The starting design is a 93-residue minibinder that lays its first two helices against an HPr family phosphocarrier protein from Eubacteriales.

Target sequence: MKQLEFTIVDPLGIHARPAGQLCKAVGTMGSAVKLAAGEKEVDARRIMSVMGLGIKGGATVRFTLEGESEEADAEKLAATLQEIGLV

Starting design: DPEIQRLWDKLHDRAQEVVEYALEQDKQKVPKYLRQNAKIAAEIDKKKHKIFVLRDLFAKGKESKKVLKEAMYDPLEYLDATLAVLKKEAANQ

The two are predicted to dock like this:
């Protein structure tokens, strides 16, 4: 199990476009990936679930990765978040 | 509720397809496609807000299943129409 925390810097939060980019990237991973904001946790592959968290700019979020490739997927996830501008 | 869950799953699938087609199209960096797809993303964000409000009320017992179910068809209809446009544009490229 690998856990990562990030602060969202996009002033609109995780809106439709970055949510789609994130979900596409997570969909290529072998790990189970969960995204949490506060007490809510969702499957990071599900775009409506990710958007439904209502994550706003400045929010701290936590990803939990679990699988044989969790170390590599965590690195890919961090890179993806930077590339799409969420962090 | 399995009926609401089934509609929710359709929304996930349709929204993901629309955004993926739009992201692929945006790789061309054509200004009219970039504007079109920014508008599509904004519309998806707008339509999801109402559904999440109704879903939260339904979970609290403050809204009927019928009202939530009917409200979910509006974004599904929008996503279906939008996906058809994006698929046609992709086929012409």
């Amino acid at each position: 199990m690998k856990q990562l925390e990030f602060t969202i810097v996009d002033p609109l939060g995780i809106h439709a476009r970055p949510a789609g980019q994130l979900c596409k990237a997570v969909g290529t991973m072998g790990s189970a990936v969960k995204l949490a904001a506060g007490e809510k946790e969702v499957d990071a592959r599900r775009i409506m679930s990710v958007m439904g968290l209502g994550i706003k700019g400045g929010a701290t979020v936590r990803f939990t990765l679990e699988g044989e490739s969790e170390e590599a997927d965590a690195e890919k996830l961090a890179a993806t978040l930077q590339e799409i501008g969420l962090v | 509720d399995p009926e609401i869950q089934r509609l929710w799953d359709k929304l996930h699938d349709r929204a993901q397809e629309v955004v993926e087609y739009a992201l692929e199209q945006d790789k061309q960096k054509v200004p009219k496609y970039l504007r079109q797809n920014a508008k599509i993303a904004a519309e998806i964000d707008k339509k999801k807000h109402k559904i999440f409000v109704l879903r939260d009320l339904f979970a609290k017992g403050k809204e009927s299943k019928k009202v939530l179910k009917e409200a979910m068809y509006d974004p599904l209809e929008y996503l279906d129409a939008t996906l058809a446009v994006l698929k046609k544009e992709a086929a012409n490229q």

Helix 1 runs from the target's Arg46 and Met48 across to its Arg17 and Gln21, while helix 2 covers its His15, Ala16 and Met51. Below, target residues are marked as such, and all others belong to the binder. Every structure and every effect on binding here comes from computation, not experiment.

Problem: Ala41, on helix 2, only grazes target Ala16 and Arg17. Is binding preserved on changing alanine 41 to tyrosine?

Solution: Preserved and improved, the prediction says. Tyr41 rests against target Arg17, and Ile44 picks up target Met51. The ring probably spans a gap that a methyl group leaves open. This becomes the running best.

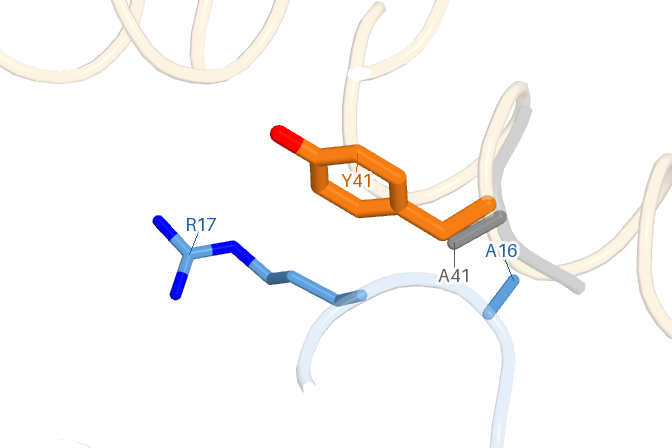
Alanine 41 to tyrosine beside target Ala16 and Arg17, with the old side chain gray, the new one orange and target residues blue. The close-ups each come from a single predicted structure, whose polar contacts are dashed; the description keeps to bonds found in a majority of the models.

Problem: Leu23, on helix 1, lies against target Arg17 and Gln21. What's the outcome of changing leucine 23 to tyrosine?

Solution: A large drop in predicted binding. The variant cannot be placed reliably on the target, so its contacts are unknown. The ring may be too big for this spot.

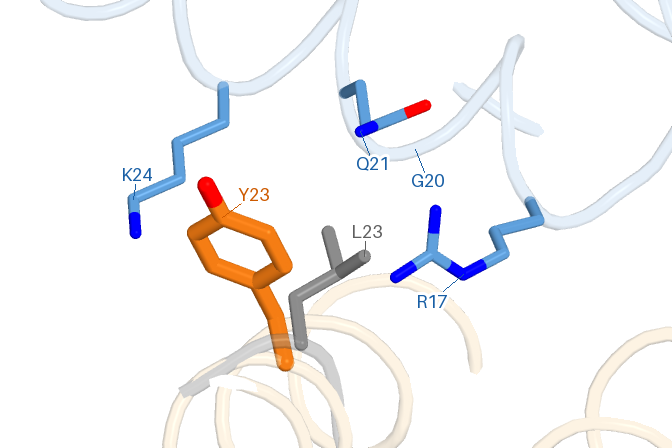
Leucine 23 to tyrosine, overlaid on the earlier pose, with target Arg17, Gly20, Gln21 and Lys24.

Problem: Tyr41 leans on target Arg17. Would I regret ordering tyrosine 41 to isoleucine?

Solution: Probably; modelled binding gets worse. Ile41 still meets target Arg17, but Ile44 loses target Met51 and Asp45 loses target His15. A short, branched side chain seems to seat helix 2 less well than the ring.

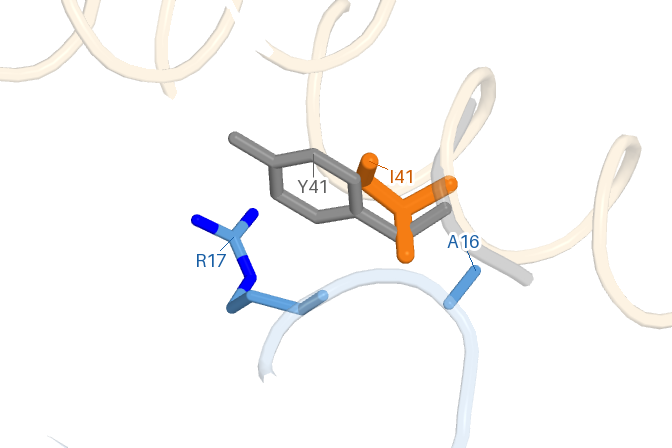
Tyrosine 41 to isoleucine, with target Ala16 and Arg17.

Problem: His12, on helix 1, touches target Arg46, Met48 and Ser49 and hydrogen bonds to that methionine's backbone. Does binding survive changing histidine 12 to serine?

Solution: No, it is predicted to fall sharply, and no trustworthy pose emerges. Serine is likely too short to fill the space or reach the same backbone partner.

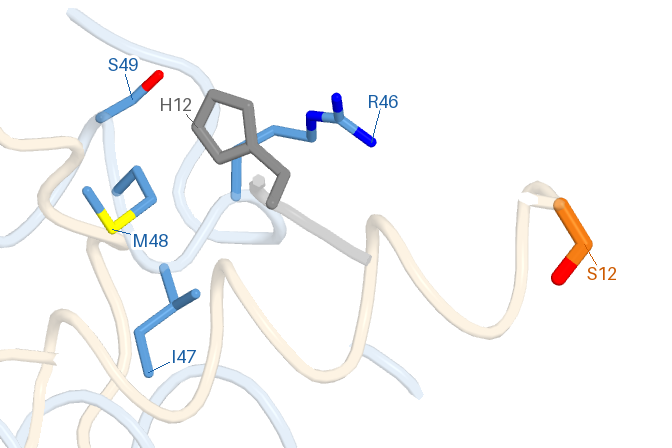
Histidine 12 to serine, overlaid on the earlier pose, with target Arg46, Ile47, Met48 and Ser49.

Problem: Pro75, on helix 3, has no lasting contact with the target. What comes of changing proline 75 to phenylalanine?

Solution: A large predicted improvement. Phe75 settles against target Met48, which Ala15 no longer touches. Hydrogen bonds also appear from Tyr41 to target Arg17 and from Lys48 to the backbone of target Met51. Aromatic rings pair well with methionine, which plausibly explains the gain. The change joins Tyr41 in the running best.

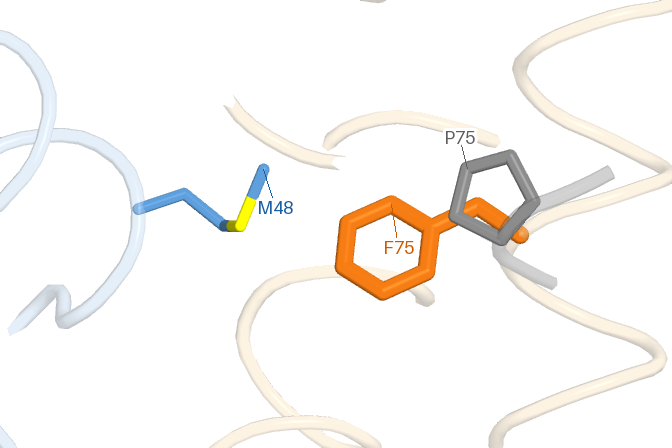
Proline 75 to phenylalanine, with target Met48.

Problem: Asp45, on helix 2, sits against target His15 and Ala16, hydrogen bonding to the latter's backbone. Would I regret ordering aspartate 45 to lysine?

Solution: Very likely; computed binding is far worse, with no dependable pose. Target Ala16 lies at the start of a helix, where exposed backbone NH groups typically welcome a carboxylate. Lysine brings the opposite charge and cannot accept such a bond, the probable source of trouble.

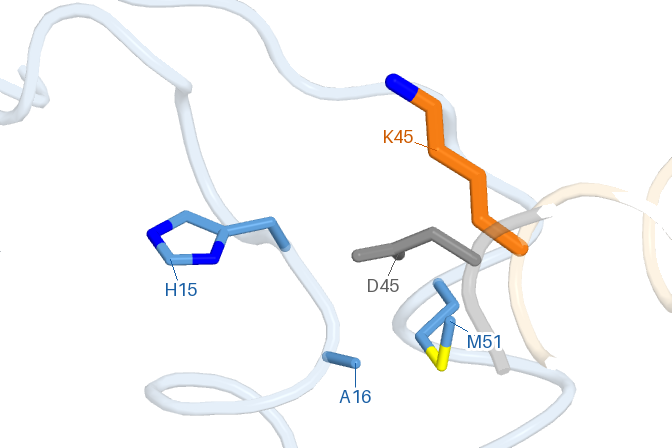
Aspartate 45 to lysine, with target His15, Ala16 and Met51.

Problem: Ile44, on helix 2, contacts target Ala16 and Met51. Is binding preserved on changing isoleucine 44 to phenylalanine?

Solution: No, predicted binding is greatly reduced. Phe44 keeps those partners and adds target Met48, but the hydrogen bonds from Gln16 to target Gly20 and from Tyr41 to target Arg17 disappear, and Glu20 leaves target Lys24. The extra bulk may lever the binder out of position.

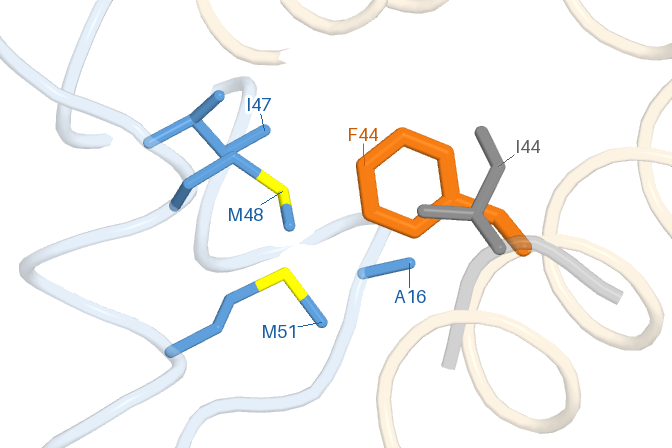
Isoleucine 44 to phenylalanine, with target Ala16, Ile47, Met48 and Met51.

Problem: Lys48, on helix 2, lies along target Met48 and Met51 and hydrogen bonds to the latter's backbone. What's the outcome of changing lysine 48 to tryptophan?

Solution: A steep fall in modelled binding. Trp48 touches both methionines and target Gly52. Over on helix 1, His12 loses its backbone hydrogen bond, and Gln16 switches its own from target Gly20 to target Ile47. The large ring apparently crowds the site and shifts the interface.

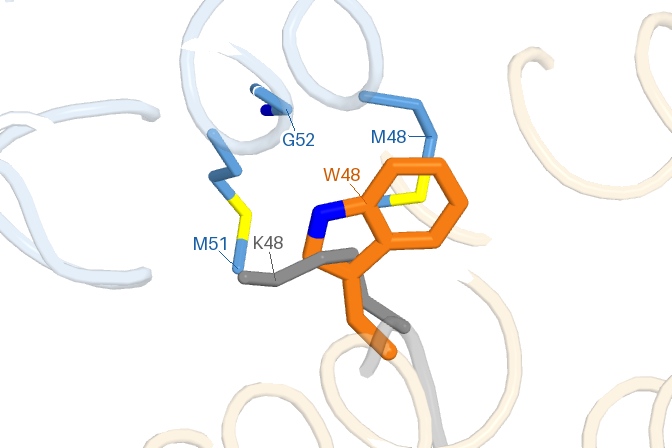
Lysine 48 to tryptophan, with target Met48, Met51 and Gly52.

Problem: Phe75 rests on target Met48. Is phenylalanine 75 to serine an order I'd regret?

Solution: Probably; binding is expected to weaken. Ser75 makes no sustained contact with the target, and Tyr41 loses its hydrogen bond to target Arg17. This suggests that the earlier gain owes something to the phenyl ring itself, beyond the removal of proline.

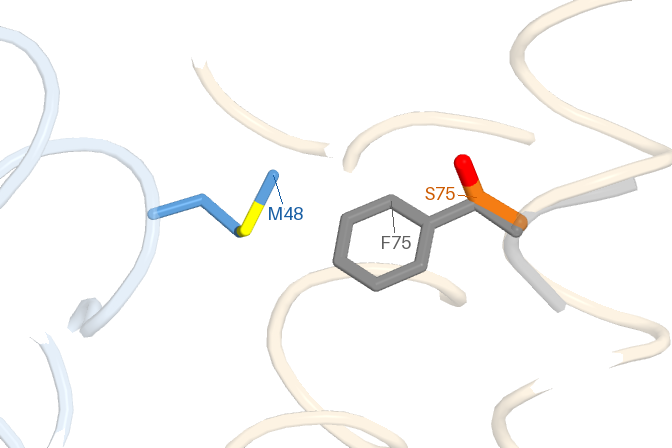
Phenylalanine 75 to serine, with target Met48.

Problem: Glu24, on helix 1, has no regular partner on the target. Does binding hold up on changing glutamate 24 to leucine?

Solution: No, it is predicted to decline. Leu24 finds no partner either, and the Tyr41 hydrogen bond to target Arg17 goes. The local contacts don't explain this result, though losing negative charge near target Lys24 might matter.

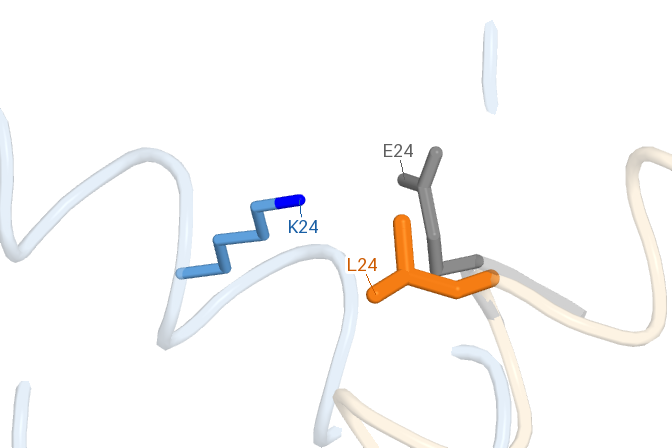
Glutamate 24 to leucine, with target Lys24.

Problem: Trp8, on helix 1, presses against target Met48. What follows from changing tryptophan 8 to isoleucine?

Solution: A reduction in computed binding. Ile8 leaves the methionine and merely brushes target Arg46. Leu23 gains target Gly20, while the Tyr41 hydrogen bond is again lost. Isoleucine is hydrophobic too, but it presumably lacks the reach and broad face of tryptophan.

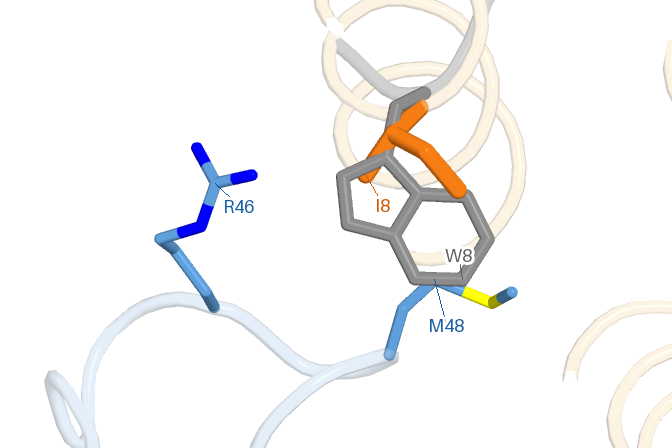
Tryptophan 8 to isoleucine, with target Arg46 and Met48.

Problem: Tyr41 both lies against target Arg17 and hydrogen bonds to it. Would I regret ordering tyrosine 41 to glutamate?

Solution: Probably; predicted binding gets worse. Glu41 looks well connected, with a salt bridge to target Arg17 and hydrogen bonds to target His15 and the backbone of target Ala16 and Arg17. But Asp45 loses its backbone bond and its contact with target His15, and Ile44 leaves target Ala16. The carboxylates may be competing for one site.

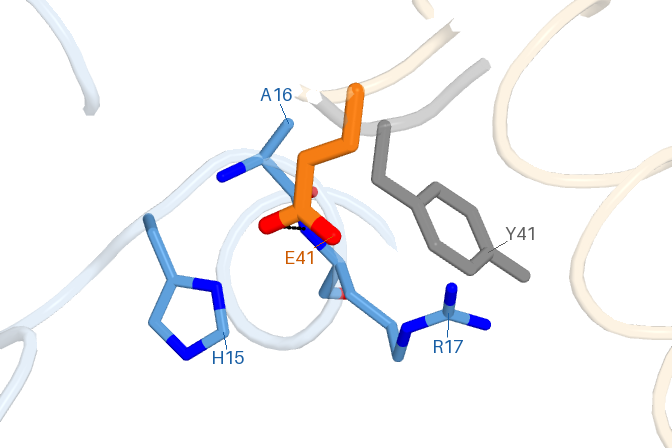
Tyrosine 41 to glutamate, with target His15, Ala16 and Arg17.

Problem: His12 nestles among target Arg46, Met48 and Ser49, bonded to the methionine's backbone. Is binding preserved on changing histidine 12 to tryptophan?

Solution: No, modelled binding is much weaker. Trp12 touches only target Met48, without the hydrogen bond. The salt bridge to target Arg46 passes from Asp9 to Asp13, and Gln16 loses its bond to target Gly20. Taken with serine, this suggests the site needs histidine's particular size and bonding geometry.

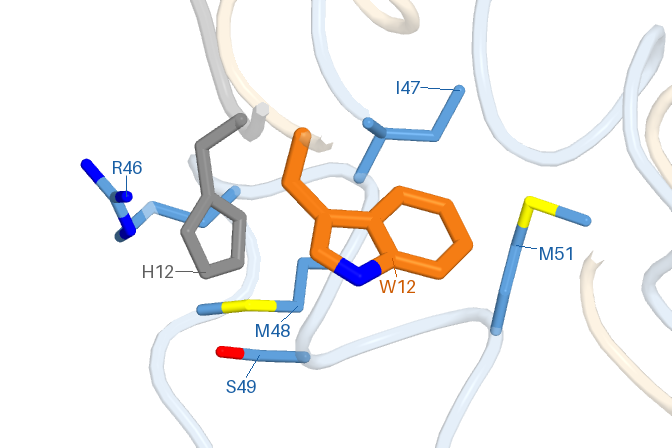
Histidine 12 to tryptophan, with target Arg46, Ile47, Met48, Ser49 and Met51.

Problem: Asp45 touches target His15 and holds the backbone of target Ala16. What's the outcome of changing aspartate 45 to tyrosine?

Solution: A predicted reduction. Tyr45 lies against target His15 and Met51, but the backbone bond is gone, as is the Tyr41 hydrogen bond. The new packing and lack of positive charge may be why tyrosine costs less than lysine.

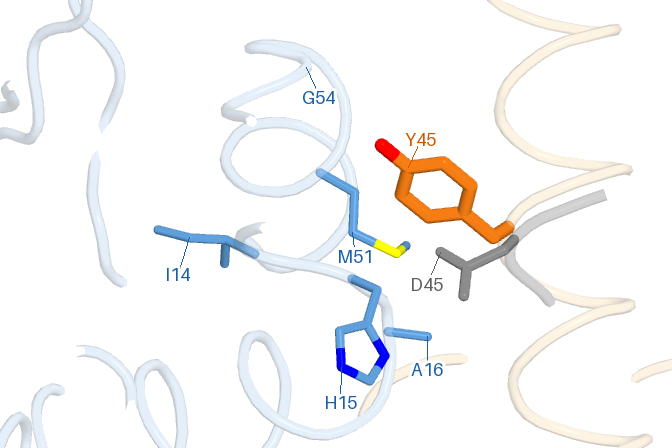
Aspartate 45 to tyrosine, with target residues including His15, Ala16 and Met51.

Problem: Lys48 stretches across target Met48 and Met51, bonding to the latter's backbone. Would I regret ordering lysine 48 to alanine?

Solution: No, it improves predicted binding. Ala48 keeps contact with target Met48, and although it gives up target Met51, Phe52 now meets that residue. Given the tryptophan result, a small side chain probably lets helix 2 settle more comfortably, outweighing the lost hydrogen bond. Ala48 is carried into the running best.

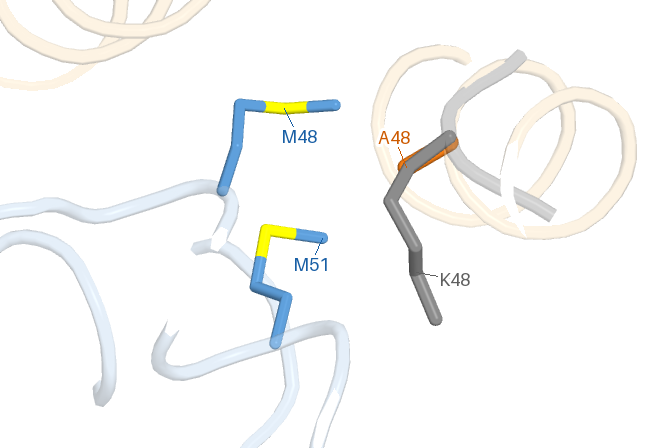
Lysine 48 to alanine, with target Met48 and Met51.

Problem: Gln16, on helix 1, hydrogen bonds to the backbone of target Gly20. Does binding survive changing glutamine 16 to valine?

Solution: No, the computed loss is large. Val16 touches target Ile47 instead, and other contacts are unchanged. Glycine leaves its backbone accessible to a long polar side chain, and valine's nonpolar contact seems a poor substitute.

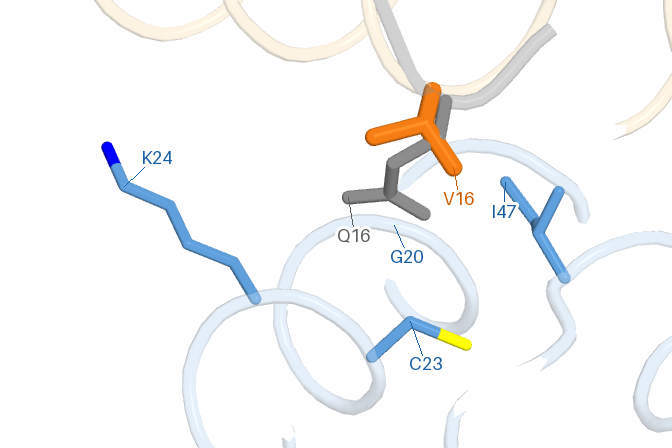
Glutamine 16 to valine, with target Gly20, Cys23, Lys24 and Ile47.

Problem: Phe75 sits against target Met48. What comes of changing phenylalanine 75 to tryptophan?

Solution: A large reduction in predicted binding. Trp75 still reaches target Met48, but Ala48 loses it, Gln16 loses its bond to target Gly20, and Glu20 parts from target Lys24. The bigger ring likely props the neighboring helices away from their partners.

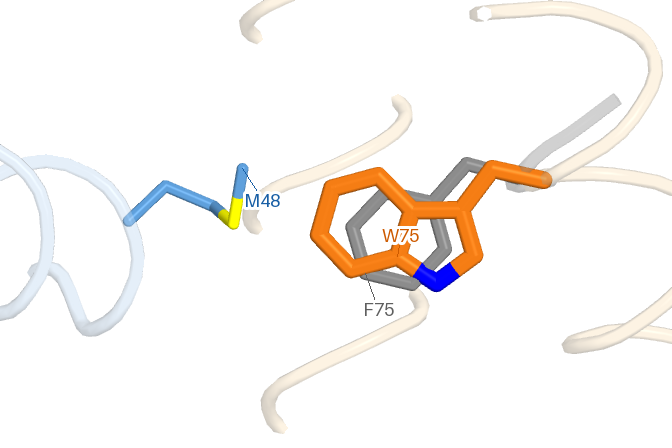
Phenylalanine 75 to tryptophan, with target Met48.

The best design in the series combines alanine 41 to tyrosine, proline 75 to phenylalanine and lysine 48 to alanine. Its predicted binding is far better than the start's, and its interface is modelled with confidence.

Final design: DPEIQRLWDKLHDRAQEVVEYALEQDKQKVPKYLRQNAKIYAEIDKKAHKIFVLRDLFAKGKESKKVLKEAMYDFLEYLDATLAVLKKEAANQ

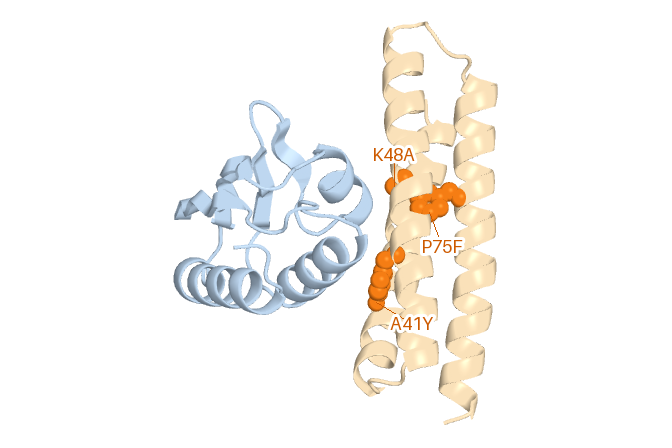
The final complex, with the target pale blue, the binder pale orange and side chains that differ from the start as orange spheres.

The predictions favor a binder that surrounds target Met48 with well-fitted hydrophobic side chains: Trp8, Leu11, Phe52 and Phe75, with a small alanine at position 48. They also favor polar side chains that reach the target's backbone, namely His12 at target Met48, Gln16 at target Gly20 and Asp45 at target Ala16. Of the options tried, tyrosine at 41 and leucine at 23 suit target Arg17 best. Salt bridges from Asp9 to target Arg46 and from Asp26 to target Arg17 flank the site, though no trial changes either aspartate.

The predictions disfavor replacing those backbone partners, especially with a positive charge at 45, as well as trimming the rings at 8, 41 or 75 or swapping Glu24 for leucine. They also weigh heavily against oversized rings at 12, 23, 44, 48 and 75. On this target, a new contact is best judged by what it displaces elsewhere.